Student: Which surface of the target, the UPF0178 protein skT53_11550 from Effusibacillus, does this 94-residue minibinder cover?

The target sequence is: MYIITIWVDADGCPRRVVETAKRLAAENQVRCWTVSNFHHQIEGEFHITVDDTSQSADLYILNRCQLGDLVITQDIGLAALVLGKKCRALGIYGQEYREDTIDLILEMREGAAKHRRAGGRTKGPKRRTEADDAAFETALDHILKNG

The starting binder is: SRDERLLRAGERFLATVIGSDEATLKARLRAELAGQGNLARLRQLFRRFTRVFVRAFARADERGQRLLYRIYKIFLPLAREYYRARRREERRRQ

Structure prediction before any mutation:
């Protein structure tokens, strides 16, 4: 089943992820909307900025996404809810969330934060690498070409 | 059907907790999660509650949607807490 629309939760996405999503969407003739709160300055014909005081970007996406859409986010709560709407959800490291592997959602840490004891002390998010960008691009390209 | 009855029960549960303070909400959610004695039942509860939230969200106005999303964002970490605890228990029994 081919993707109809891509929704990018831009508040939680690196610039390279947003750029890659827009490029691959255009190459595959798929509509791509980026959505952010007003504190994030992303310009473009297909960008939506929501008012922080009345609703969040998450809620806007959740209201608008429908069967056949793909949501790009690092928020596993948003990912879980859009899967409940029969949308697909892709993380910024190329991990596709799936309803049939619900264990992944229940076991994963939000935002891919480092483990306290994973070979070191607990710290903020791991620095993003070129390999992370490549993994994301490979996963998105596969989804768009194969459904 | 049984699935539809469980969804309606979940909707009634949400109606009773919407607007509760965080401490009350957590206590009510912990009680639901604590009643699930194994991983399979926790997964089933998670799927059912997610469907309930999605259905309630579709029917709610903007204020209701913010309240429902708040509840779900509290529910998810609790569900993960109970799931991990049950997983550790099952590992120890091996």

Tutor: It covers a mostly helical surface, using its own helices 3 and 4. In the middle, the target offers nonpolar Ile76, Gly77, Ala80 and Leu81. On one flank lie Asp58, Leu59, Leu62 and Asn63, and on the other Ile102, Asp103, Leu106 and Glu107. All structures and binding outcomes here are computed predictions rather than measurements.

Student: Is the T50E mutant a stronger binder than the starting design?

Tutor: No, it is predicted to be far weaker. Thr50, on binder helix 3, only grazes target Ala80 and Leu81. Glu50 rests against Ala80, while binder Tyr72 loses its contact with that residue. The likely cost is placing a charged carboxylate on a nonpolar patch, where little compensates for the water it sheds. Thr50 stays.

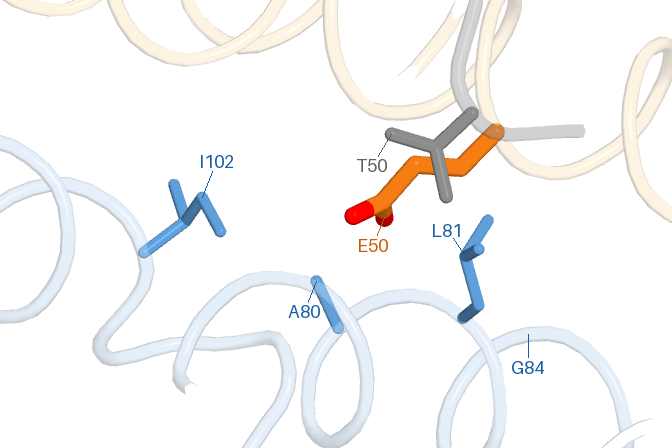
T50E is shown near target Ala80 and Leu81, with the old side chain gray, the new one orange and target residues blue. Dashes in these pictures mark polar contacts in a single prediction; a bond that most other predictions lack is treated as absent in the text.

Student: How would you characterise the outcome of F53I/Y69D?

Tutor: Predicted binding is severely impaired. Binder Phe53 only brushes target Leu81, but Tyr69, on helix 4, hydrogen-bonds to target Asp58 and lies against Asp58, Leu59 and Leu81. The mutant cannot be placed reliably, so its contacts are unknown. Aspartate would plausibly give up the ring's packing and repel Asp58, though F53I may contribute too.

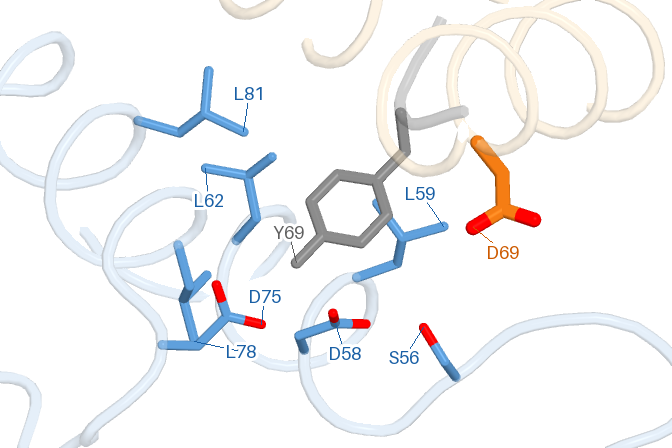
Y69D is shown with target Asp58, Leu59 and Leu81.

Student: Does Y72D/L76F bring about stronger binding?

Tutor: No, modelled binding weakens sharply. On binder helix 4, Tyr72 covers target Gly77, Ala80 and Leu81, whereas Asp72 reaches only Gly77 and Leu81. Phe76 keeps the leucine's contact with target Ile76 and adds Gly77 and Ala80, and binder Arg80 gains a salt bridge to target Glu110. Charge on the nonpolar patch may outweigh these additions, or the larger Phe76 may fit poorly.

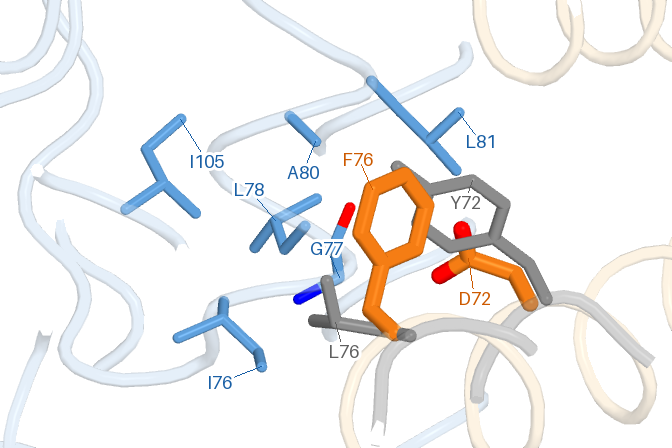
Y72D/L76F is shown with target Ile76, Gly77, Ala80 and Leu81.

Student: Is F53Y/E62Q a gain, a loss or neutral?

Tutor: A large predicted loss. On binder helix 3, Tyr53 settles against target Leu81, which Phe53 only skims. On helix 4, Glu62 has no stable partner, and Gln62 lightly touches target Ser54 and Gln55. Binder Phe46 also gains contact with target Asp103, and binder Arg66 with Ser54. These contacts do not explain the loss, though burying the new hydroxyl could be costly.

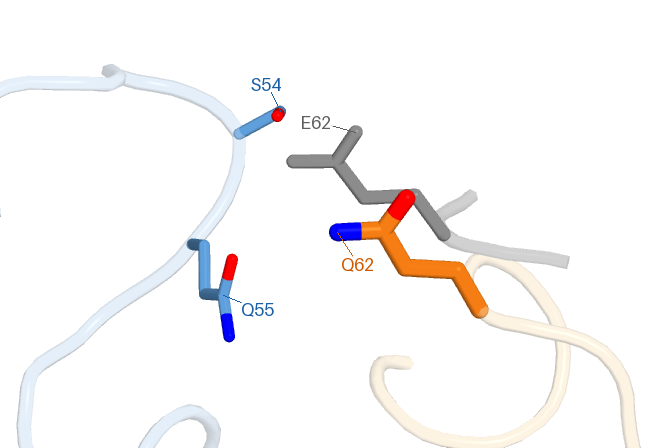
E62Q is shown beside target Ser54 and Gln55.

Student: Does E62P outperform the best design so far?

Tutor: No, they are predicted to perform alike. Neither glutamate nor proline at binder position 62 holds a lasting contact with the target. Proline often disrupts helices, but this site is near the start of helix 4, where it is probably easier to accommodate. The mutation is not carried forward.

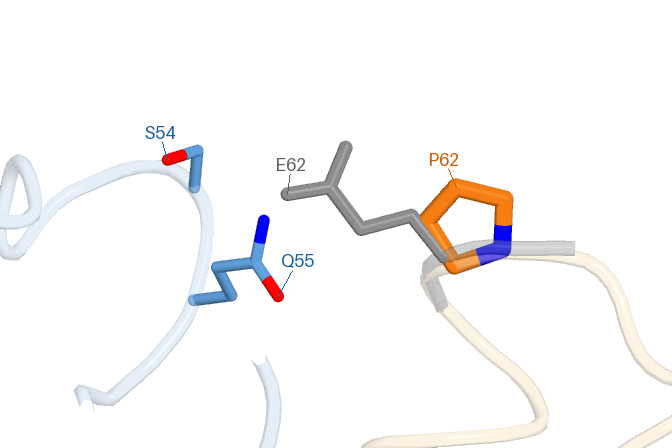
E62P is shown beside target Ser54 and Gln55.

Student: How does E62P/Y69L rank against the best design so far?

Tutor: Below it in predicted binding. Binder Pro62 again has no steady partner. Leu69 keeps contact with target Leu59 but loses the tyrosine's hydrogen bond to Asp58 and its packing against Asp58 and Leu81. Binder Lys73 gains a salt bridge to Asp58. Since E62P alone is neutral, Y69L is the likely cause, suggesting that this site needs tyrosine's reach and hydroxyl as well as nonpolar bulk.

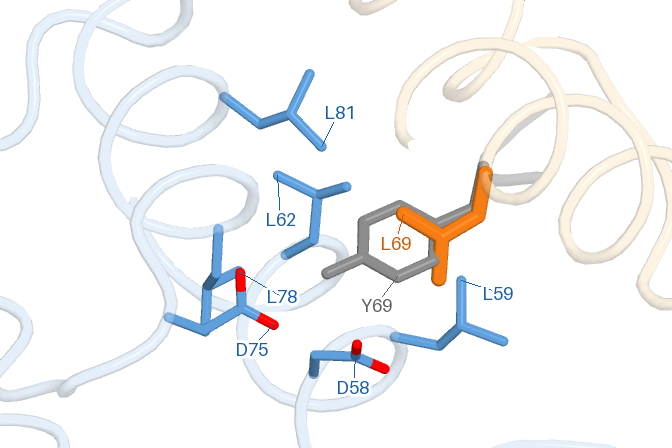
Y69L is shown with target Asp58, Leu59 and Leu81.

Student: Is Y72H/Y83F a stronger binder?

Tutor: No, it is computed to be about equivalent. Binder His72 retains target Gly77 and Leu81 but not Ala80. Farther along helix 4, Phe83 meets target Asp103 in place of the tyrosine's Leu106 and Glu107. Nearby contacts shuffle, with binder Leu76 and Arg80 both leaving target Ile76. Each mutation preserves a ring, which may be why the pair is tolerated. The starting design remains the best so far.

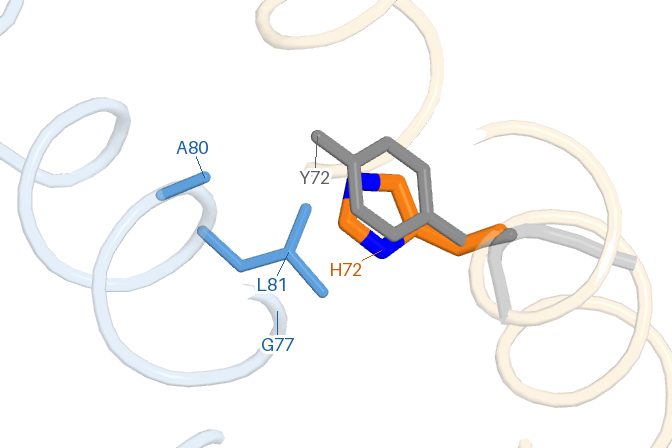
Y72H is shown with target Gly77, Ala80 and Leu81.

Student: What is the binding outcome of R47L?

Tutor: Predicted binding improves. Arg47, on binder helix 3, leans on target Ile102. Leu47 keeps that contact and adds target Glu99, while binder Phe46 gains target Ala80. The arginine makes no salt bridge to the target, so leucine plausibly supplies the packing without holding a charge beside Ile102. R47L is carried forward in the new best design so far.

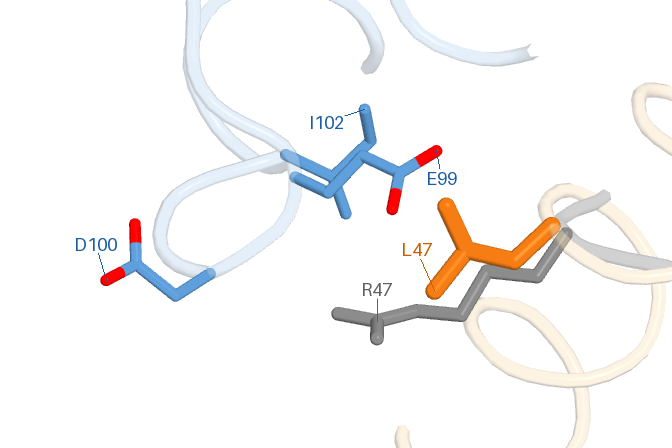
R47L is shown with target Glu99, Asp100 and Ile102.

Student: Does adding Y83P strengthen binding?

Tutor: No, binding is expected to weaken greatly. In the R47L design, binder Tyr83 hydrogen-bonds to target Asp103 and lies against Leu106 and Glu107. With proline, no trustworthy arrangement of the complex emerges. Proline removes the aromatic ring and lacks the backbone NH that a helix relies on, so it probably distorts this stretch of helix 4 as well.

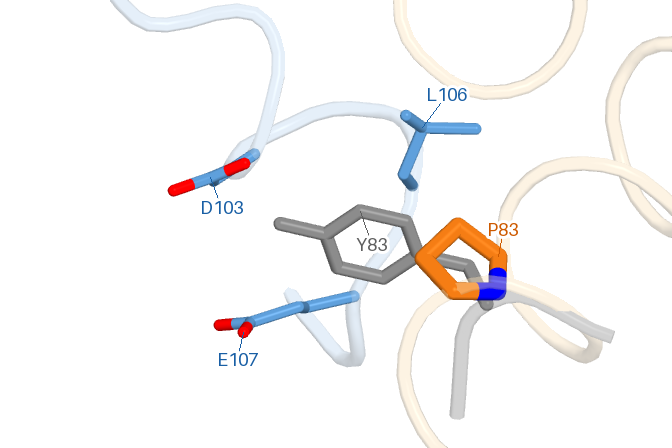
Y83P, laid onto the earlier design's pose, is shown with target Asp103, Leu106 and Glu107.

Student: Would you label R84Y/R87H a gain, a loss or neutral?

Tutor: Neutral, by prediction. On binder helix 4, Arg84 hydrogen-bonds to the backbone of target Glu107, and Arg87 forms salt bridges with Asp103 and Glu107. Tyr84 instead rests on target Glu110 and Ala113, His87 has no stable contact, and binder Tyr83 adds packing against Asp103. New packing may offset the lost polar links. Both arginines stay.

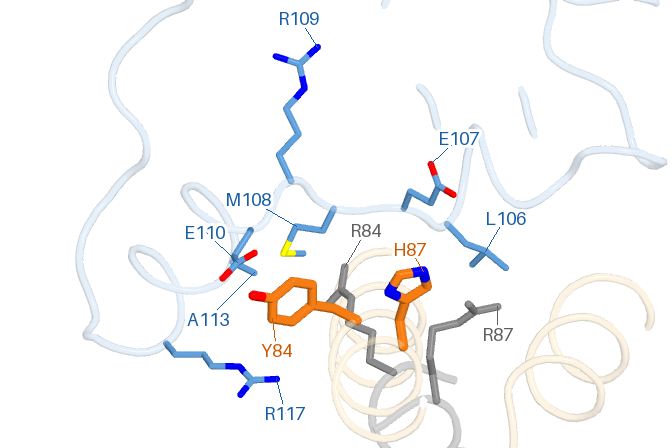
R84Y/R87H is shown with target Glu107, Glu110 and Ala113.

Student: Does E62N outperform the best design so far?

Tutor: No, their modelled binding is alike. In this background, binder Glu62 just grazes target Ser54 and Gln55, and Asn62 does the same. As with proline, removing the charge changes little, presumably because the position sits at the rim of the interface.

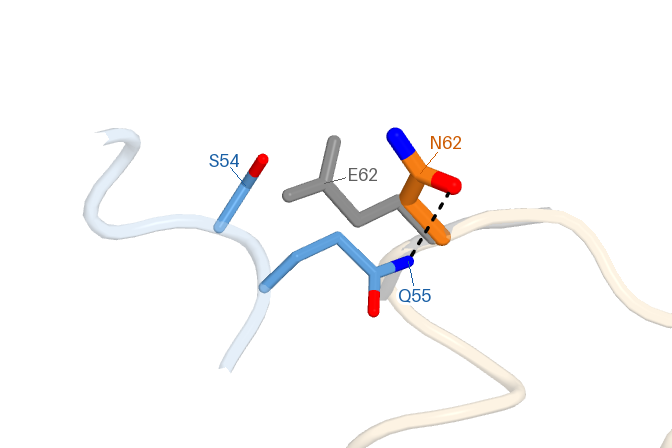
E62N is shown beside target Ser54 and Gln55.

Student: Where does K73R rank?

Tutor: Level with the best design so far in predicted binding. Lys73, on binder helix 4, forms a salt bridge with Asp75 in a target loop, and Arg73 preserves it. Either positive side chain appears to serve, and the lysine stays.

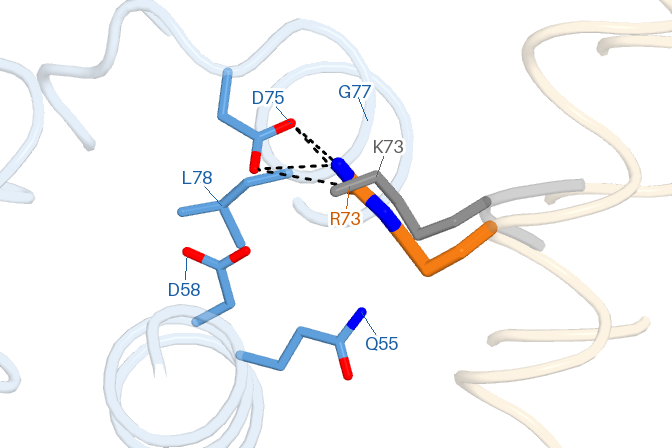
K73R is shown with target Asp58 and Asp75.

Student: Is F57Q/A79Y a stronger binder?

Tutor: No, it is predicted to be roughly equivalent. Phe57, on binder helix 3, contacts target Leu59, Leu62 and Asn63, while Gln57 keeps Leu62 and hydrogen-bonds to Asn63. On helix 4, Ala79 hardly reaches target Leu106, whereas Tyr79 packs against Asp103 and hydrogen-bonds to it. Binder Arg43 and Phe46 also exchange some partners. Gains and losses may cancel, and neither mutation is kept.

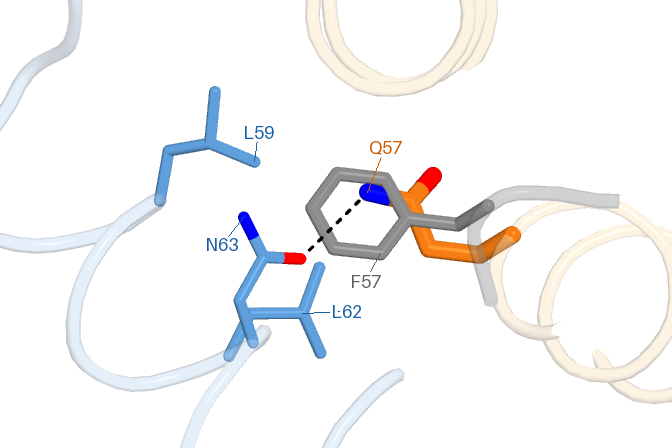
F57Q is shown with target Leu59, Leu62 and Asn63.

Student: How would you characterise Y83K/R84K?

Tutor: Computed binding is badly impaired. Binder Lys83 contacts target Glu110 in place of Asp103, Leu106 and Glu107. Lys84 loses the arginine's hydrogen bond to the Glu107 backbone and only brushes Glu110. Binder Arg43 also loses its salt bridge to Asp103 and its contact with target Ile102. Positive charge alone seems insufficient for this acidic flank, though the two mutations' effects cannot be separated.

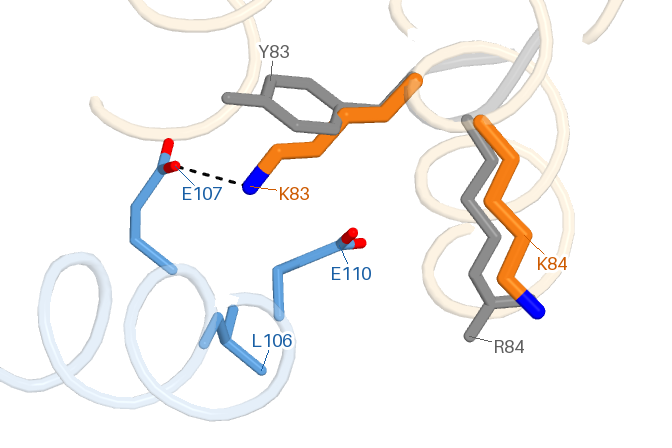
Y83K/R84K is shown with target Leu106, Glu107 and Glu110, with the old binder laid onto the new pose.

Student: Does F46Y/A79R bring about stronger binding?

Tutor: No, predicted binding falls steeply. Phe46, on binder helix 3, nestles among target Ala80, Ile102, Ile105 and Leu106, and binder Ala79 sits at the edge of Leu106. The mutant has no dependable placement from which to read contacts. A hydroxyl in that nonpolar pocket, a long charged side chain beside it, or both could be responsible.

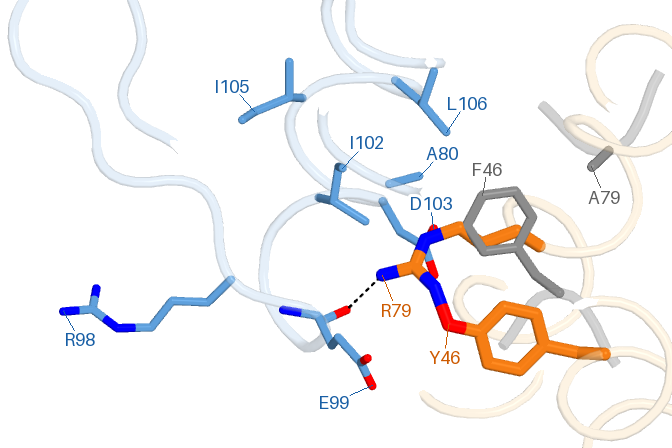
F46Y/A79R is shown with target Ala80, Ile102, Ile105 and Leu106.

Student: Is T50V/F57I a gain, a loss or neutral?

Tutor: A predicted gain. Binder Thr50 contacts target Leu81 in this background, and Val50 covers both Ala80 and Leu81. Ile57 keeps only target Leu62 from the phenylalanine's partners, while binder Gln65 picks up Leu59. Binder Tyr72 leaves Ala80 and gains a hydrogen bond to the backbone of target Gly77. Valine replaces threonine's hydroxyl with a methyl, which plausibly suits the patch where glutamate fares poorly, but neither mutation is tested alone. Both are carried forward with R47L.

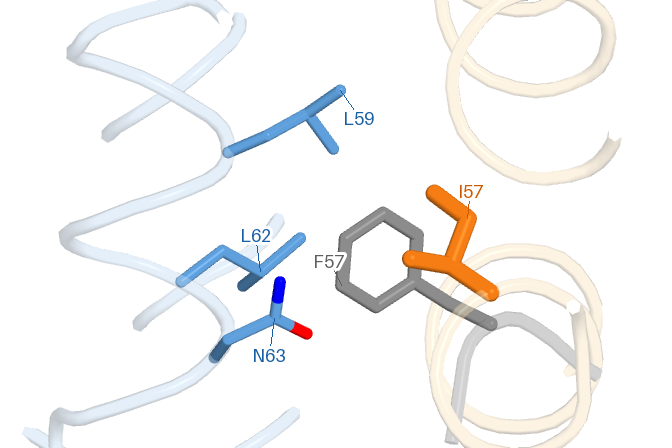
F57I is shown with target Leu59, Leu62 and Asn63.

Student: Does Y72N/Y83W outperform that design?

Tutor: No, it is predicted to underperform by a wide margin. Binder Tyr72 packs against target Gly77 and Leu81, and Tyr83 against Asp103, Leu106 and Glu107, each also making a hydrogen bond. The mutant's position on the target is too uncertain to assign contacts. Asparagine may be too small and polar for the central patch, and tryptophan may be too bulky for its site.

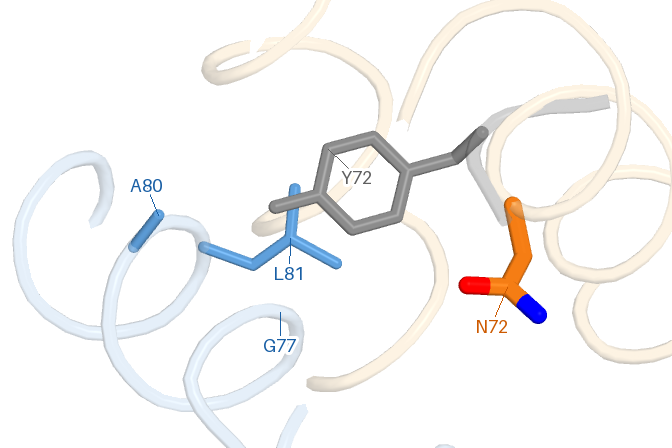
Y72N, laid onto the earlier design's pose, is shown with target Gly77, Ala80 and Leu81.

Student: Which design is best overall?

Tutor: The one carrying R47L/T50V/F57I, which has a confidently modelled interface and is predicted to bind better than the start.

Its sequence is: SRDERLLRAGERFLATVIGSDEATLKARLRAELAGQGNLARLRQLFLRFVRVFVRAIARADERGQRLLYRIYKIFLPLAREYYRARRREERRRQ

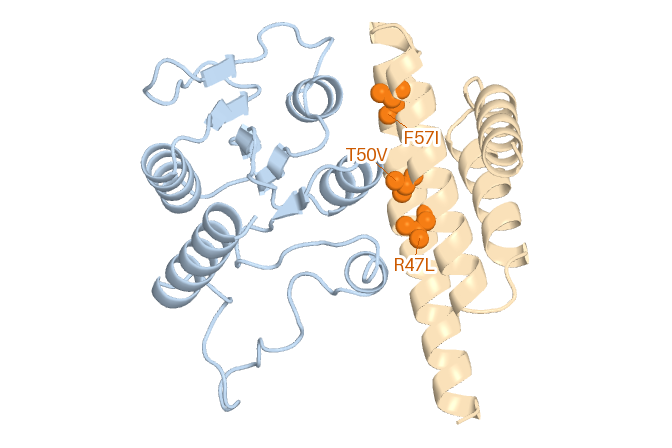
The final complex is shown with the target pale blue, the binder pale orange and the side chains of R47L/T50V/F57I as orange spheres.

Student: What does this target want from a binder?

Tutor: The predictions favor a nonpolar face on binder helix 3. Phe46 and Leu47 meet the region around target Ile102, Val50 and Val54 cover the patch around Leu81, and Ile57 rests on Leu62.

On helix 4, they favor rings that both pack and hydrogen-bond: Tyr69 at target Asp58, Tyr72 at Gly77 and Tyr83 at Asp103, although histidine at 72 with phenylalanine at 83 is tolerated. Around this core, binder Arg43, Lys73, Arg80 and Arg87 pair with target Asp103, Asp75, Glu110 and Glu107, respectively. The rim allows some freedom, including arginine at 73, proline or asparagine at 62, and R84Y/R87H.

The predictions disfavor glutamate at binder position 50, proline at 83 and losing Tyr69. Paired mutations also caution, with less certain blame, against replacing the rings at 72 or 83 with nonaromatic polar side chains, and against adding hydroxyls to Phe46 or Phe53.